# Building a helical binder around F70

F70 is the landmark of this site: a large aromatic side chain on the target's surface, with acidic E69 and E71 on either side. Close by are the basic residues K87, K94, K98 and R102. A binder here has to deal with grease and charge at once.

The target is a DUF3870 domain-containing protein from Bacillota. The binder is a 75-residue minibinder that meets it with two helices, called helix 1 and helix 2 below. The structures and the binding outcomes alike are computed predictions; none has been measured.

Target sequence: MFADNTIYIVGNAKSQQNNPITHHYGQFFIGFVVERETGRIVACGSSATVPTTAEFIGSLFAGKSMQDEFELMRQHVEARYFGSSQKAILVAYKDAQKKFFRIMNGMPLDLND

Starting design, the first reference: NEKEKIIKKIINTIKFMRRLIKTYIAATAEYAAAAASGSASESELSDDIAYISSTLDDIKEVGEDLAELIKELAQ

Folding the sequences together gives this model.
Amino acid sequence: MFADNTIYIVGNAKSQQNNPITHHYGQFFIGFVVERETGRIVACGSSATVPTTAEFIGSLFAGKSMQDEFELMRQHVEARYFGSSQKAILVAYKDAQKKFFRIMNGMPLDLND
Amino acid sequence: NEKEKIIKKIINTIKFMRRLIKTYIAATAEYAAAAASGSASESELSDDIAYISSTLDDIKEVGEDLAELIKELAQ
Repeated sequence: MFADNTIYIVGNAKSQQNNPITHHYGQFFIGFVVERETGRIVACGSSATVPTTAEFIGSLFAGKSMQDEFELMRQHVEARYFGSSQKAILVAYKDAQKKFFRIMNGMPLDLND
Repeated sequence: NEKEKIIKKIINTIKFMRRLIKTYIAATAEYAAAAASGSASESELSDDIAYISSTLDDIKEVGEDLAELIKELAQ
């Protein structure tokens, strides 16, 4: 069970209608369990259908945070994940970081976007 | 105090926007290198463009957040 100080943030690889990532790969998403105050990623799971792929994607974010620099995570993913969903993973993480930023600043979220 | 809270939000929004701009710059450099190499597939180039486009959309959205916060501060 996840501790009471965690929240669940879904990062989607669909930032707008007509996004080419969405058209190429369907809907790809990663669910992140993060510590509310720090953004530390406690666990994550993705919409990847192959169990090994889903497990590996989760491992990329182990010990990372919603507050890490985009560029450092991008380099990390690009160095280790050589599959067609590479950019989708990055878009999903970026989307989750944006949502975390909005949560921490008390800004509205569109949960159906 | 309310003004101080808004100023903190503005600072955080600027920090996040700067991170997105760094991502945009890096993504465009990656696309340019891939396009110039002559070895990138159409699919790879298309993915790079989509990532750049997504990053631009995020920058625009966060810019709108910043504009709203500045309006709140001026009240």

Each candidate below carries one or two mutations and is compared with the reference, the best design so far. Try to guess each outcome before reading on.

## Helix 1 alongside F70

What happens with T23->K and E30->Q together? In the reference, binder T23 makes only slight contact with target F70 and E71. Binder E30 forms salt bridges with R74 and K87, but also sits near the like-charged E78.

Prediction: computed binding is essentially unchanged, and the reference stays. K23 now lies against F70 and K94, while Q30 keeps only light contacts. Perhaps the lost salt bridges are offset by relief from E78 or by the new lysine; the pair can't be separated.

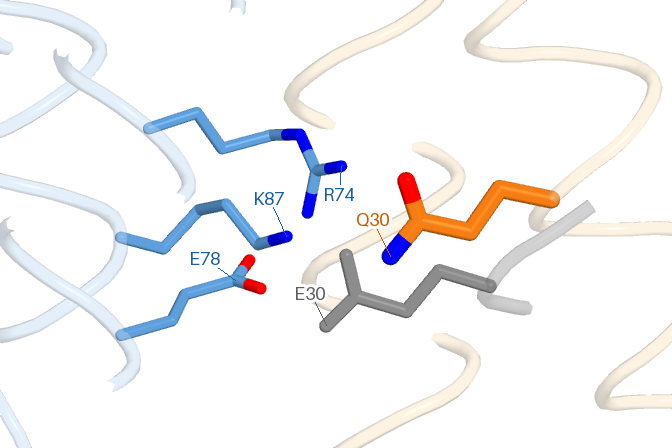
Close-up of E30->Q near target R74, K87 and E78, with the old side chain gray, the new one orange and the target's residues blue. Each close-up shows one of several predicted models, with close polar atoms joined by dashes; the description keeps to bonds found in a majority of the models.

What does R19->Q do? Binder R19 hydrogen-bonds to the backbone of target D68 and rests against F70.

Prediction: the candidate is expected to be a stronger binder, and it becomes the reference. Q19 stays against F70, hydrogen-bonds to that residue's backbone and adds a hydrogen bond to Q97. A likely reason is that a neutral amide suits this mix of polar and aromatic neighbors.

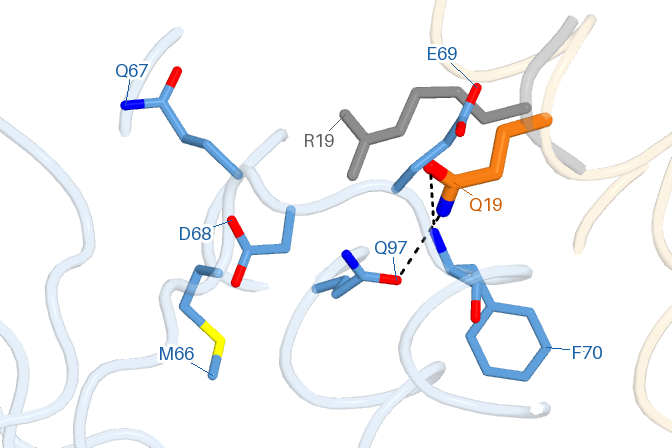
Close-up of R19->Q beside target D68, F70 and Q97.

## Helix 2, from H24 to R102

Can S43->Q add something at the edge? Binder S43 has no lasting contact with the target.

Prediction: the candidate binds about as well as the reference, which is kept. Q43 gains a hydrogen bond to target H24, but a single polar contact at the rim may add little.

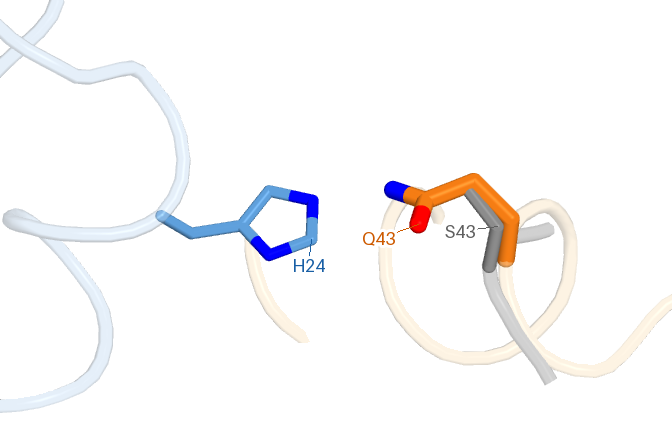
Close-up of S43->Q near target H24.

What if the acid at position 65 goes, with D65->A? Binder D65 forms a salt bridge with target R102 and touches M107.

Prediction: this is a much poorer predicted binder, so the reference stands. A65 rests against F101 and M107 but can't pair with R102. Losing that charge pairing is the probable cause, though contacts around Q19 shift too.

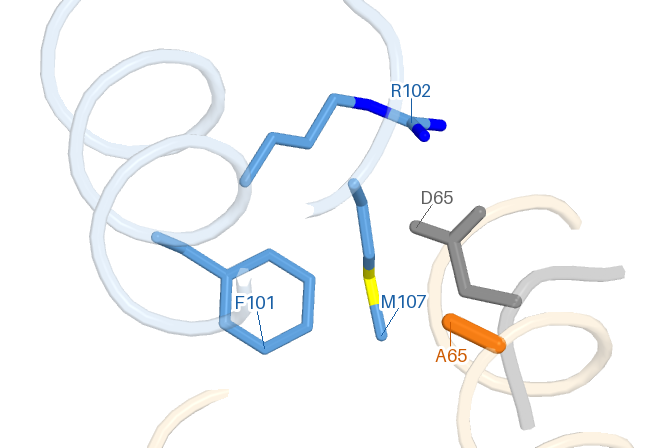
Close-up of D65->A near target F101, R102 and M107.

## Helix 1, from N105 to E69

Would a large aromatic help at position 12, with N12->F? Binder N12 makes only slight contact with target F101 and N105.

Prediction: computed binding goes down sharply, and the mutation is dropped. F12 does lie against F101 and M104, and binder T13 gains a hydrogen bond to N105. The contacts therefore don't explain the drop; the bulk of the ring may be hard to fit here.

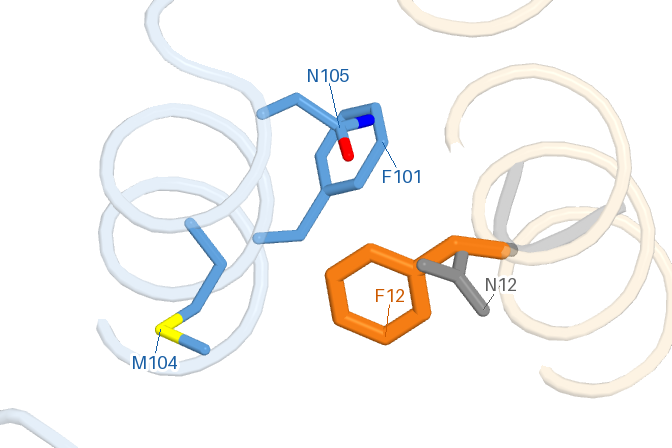
Close-up of N12->F near target F101, M104 and N105.

How much does a lysine matter at position 22? The mutation is K22->A, and binder K22 forms a salt bridge with target E69.

Prediction: the candidate is predicted to bind worse, and the reference is unchanged. A22 has no steady contact with the target. The simplest inference is that the lysine's charge was useful beside E69.

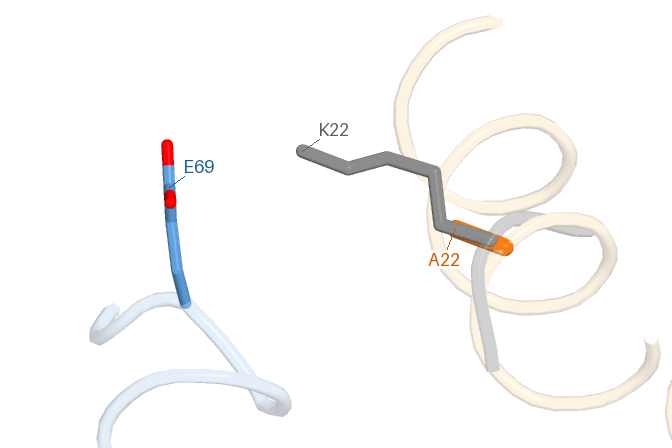
Close-up of K22->A near target E69.

Position 19 again: can a shorter polar residue do glutamine's job, with Q19->T? In the reference, binder Q19 touches F70 and hydrogen-bonds to both its backbone and Q97.

Prediction: the candidate is expected to be a far weaker binder, and Q19 remains. T19 keeps only a faint contact with F70. Threonine is polar but probably too short to replace those interactions.

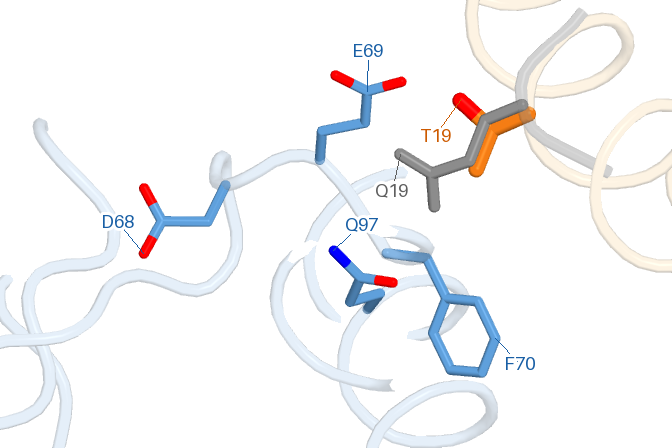
Close-up of Q19->T near target F70 and Q97.

## The aromatic center, F70 to F101

What does removing a single hydroxyl do, with Y51->F? Binder Y51 lies against target F70, K87 and V91, and its backbone hydrogen-bonds to Y25.

Prediction: computed binding goes up, and F51 joins the reference. The new ring touches F70, K87, L90, V91 and K94, although the backbone bond to Y25 is absent from this model. A less polar ring probably suits this largely greasy pocket better.

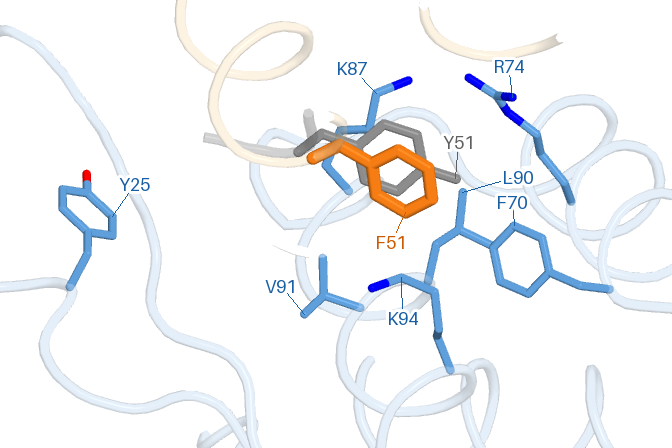
Close-up of Y51->F among target F70, K87, L90, V91 and K94.

Now the reverse swap on the other helix: what does F16->Y do? Binder F16 rests against target Q97, K98 and F101.

Prediction: this one is a poorer predicted binder, and F16 stays. Y16 gains a hydrogen bond to the backbone of K98 and still touches K98 and F101, but the Q97 contact is lost. The added polar group may cost more than its new bond returns.

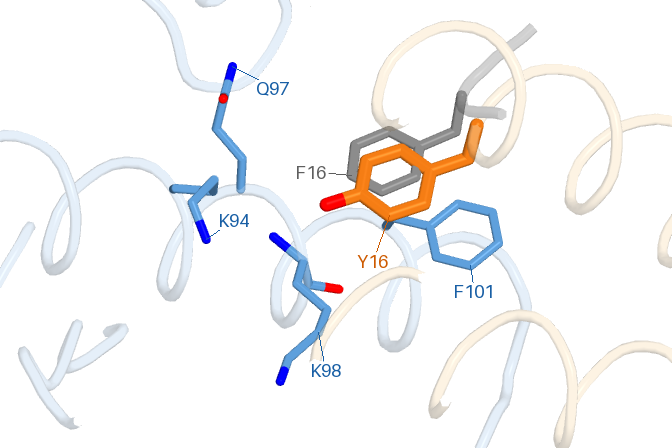
Close-up of F16->Y near target Q97, K98 and F101.

## Around H24, Y25 and E71

What do A26->K and D47->P do together? Binder A26 only grazes target E71 and R74, and binder D47 has slight contact with S84 and K87.

Prediction: no real change in computed binding, so neither mutation is carried forward. K26 forms a salt bridge with E71, and the backbone of P47 hydrogen-bonds to Y25. Elsewhere, contacts to N105, F101 and F70 are lost, which may cancel the gains; the two effects can't be told apart.

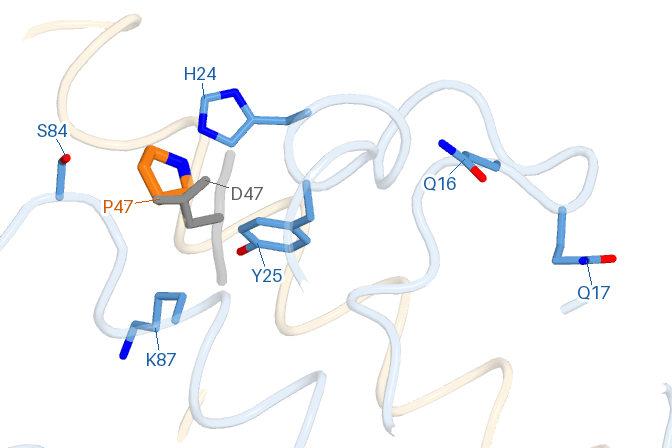
Close-up of D47->P near target H24, Y25 and K87.

Does a bigger greasy residue help at position 50, with A50->L? In the reference, binder A50 has no steady contact with the target.

Prediction: the candidate ranks level with the reference, which stays. L50 reaches H24, yet that extra contact seems to be worth little.

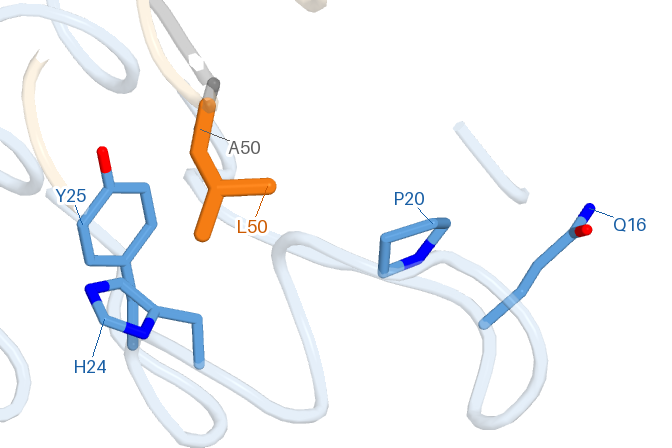
Close-up of A50->L near target H24 and Y25.

## Lysines K94 and K98

What follows from K9->E together with S54->N? Binder K9 hydrogen-bonds to the backbone of target N105 and rests against that residue. Binder S54 hydrogen-bonds to K94.

Prediction: the pair is predicted to bind better and becomes the reference. E9 still touches N105; N54 keeps the bond to K94 and adds contact with V91. The larger amide at 54 may help, but the two mutations were never tested apart, so neither can claim the gain.

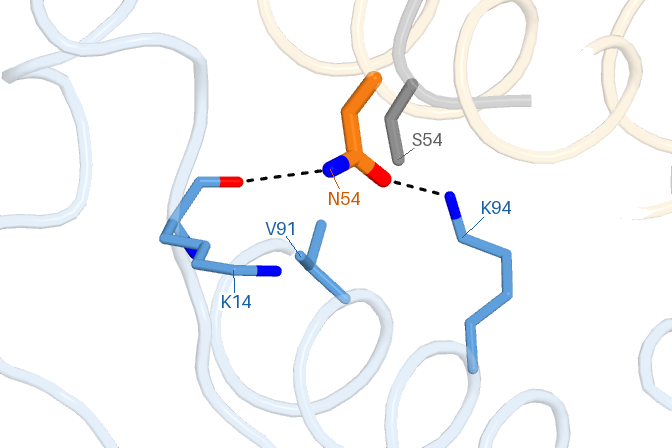
Close-up of S54->N near target V91 and K94.

Can this region give up polarity and charge, with T55->V and D58->S? Binder T55 hydrogen-bonds to K94, and binder D58 forms salt bridges with K94 and K98.

Prediction: computed binding holds steady, and the reference is kept. V55 barely reaches K94, while S58 hydrogen-bonds to it. That remaining bond may soften the loss of charge, but the contacts don't fully explain why there is no penalty.

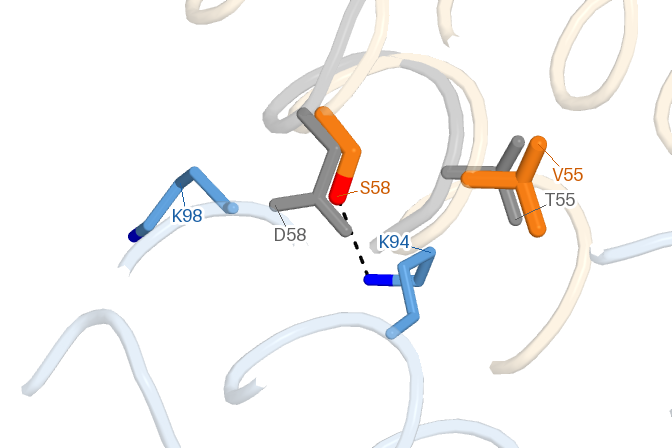
Close-up of T55->V and D58->S near target K94 and K98.

## K87 and the Q16 edge

What does D47->P do by itself, in the current reference? Binder D47 now hydrogen-bonds to H24 and forms a salt bridge with K87.

Prediction: the candidate is expected to be a weaker binder, and D47 remains. P47 touches H24 but loses the pairing with K87, as does neighboring D48. Less negative charge near this lysine is a possible reason.

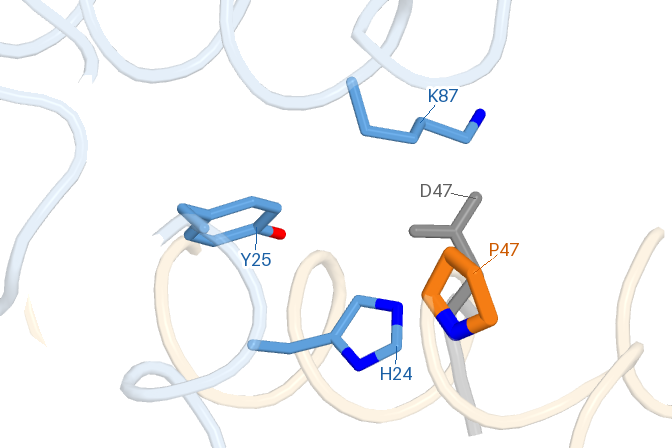
Close-up of D47->P near target H24 and K87.

Is there anything to gain from D57->Q? Binder D57 has no steady contact with the target.

Prediction: computed binding stays where it was, as does the reference. Q57 now touches Q16, apparently too minor a contact to matter.

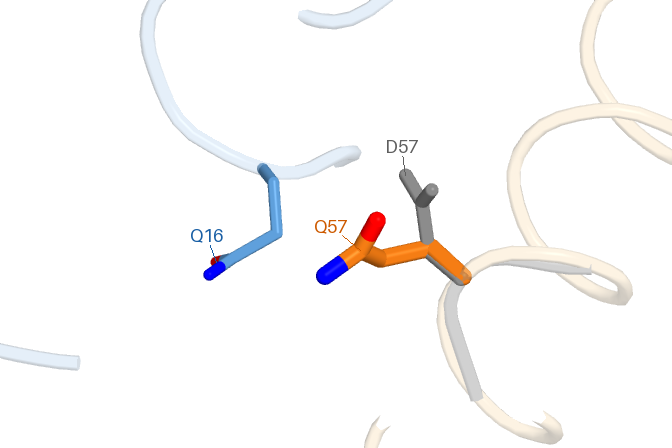
Close-up of D57->Q near target Q16.

And if position 47 becomes greasy instead, with D47->L? Binder D47 has the same bonds to H24 and K87 as before.

Prediction: the candidate comes out even with the reference, which is not replaced. L47 still touches K87 but loses the hydrogen bond and the salt bridge. Lost charge alone therefore can't account for the weaker result with proline; something particular to proline may contribute.

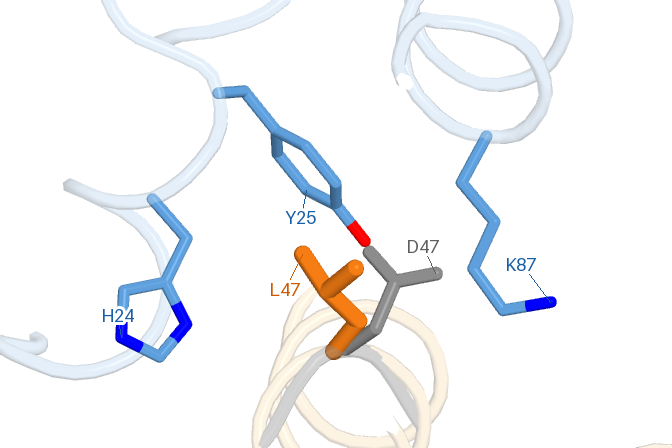
Close-up of D47->L near target H24 and K87.

The overall best is the reference carrying K9->E, R19->Q, Y51->F and S54->N, a much stronger predicted binder than the start.

Final design: NEKEKIIKEIINTIKFMRQLIKTYIAATAEYAAAAASGSASESELSDDIAFISNTLDDIKEVGEDLAELIKELAQ

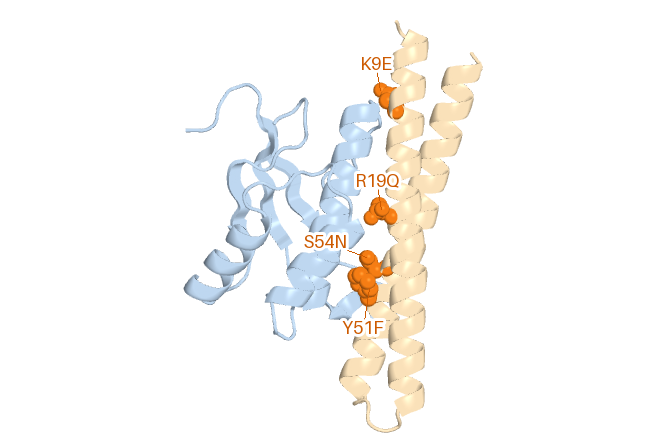
The whole final complex, with the target pale blue, the binder pale orange and the side chains that differ from the start shown as orange spheres.

## What this target wants from a binder

The predictions favor aromatic rings without a hydroxyl at the center: phenylalanine at binder position 51, against F70, K87 and V91, and at position 16, against Q97, K98 and F101. Tyrosine is the poorer predicted choice at both.

Position 19, beside F70, favors glutamine. Arginine is predicted to be worse and threonine much worse, so both length and a neutral polar end seem to count.

Charge matters in particular places. Keep an acid at 65 for R102 and a lysine at 22 near E69 and E71; alanine is predicted to weaken both. Yet 55 and 58, changed together, tolerate less polarity and charge near K94 and K98, so not every salt bridge is essential.

Avoid phenylalanine at 12, even though it makes contacts. Be wary of proline at 47: alone it is predicted to hurt, with A26->K it is neutral, and leucine there is neutral too. Glutamate at 9 and asparagine at 54 are favored only as a pair.

Positions 43, 50 and 57 look permissive: new contacts there bring no predicted gain. The broader lesson is that a contact added at the rim counts for less than the right side chain near F70, F101 and R102.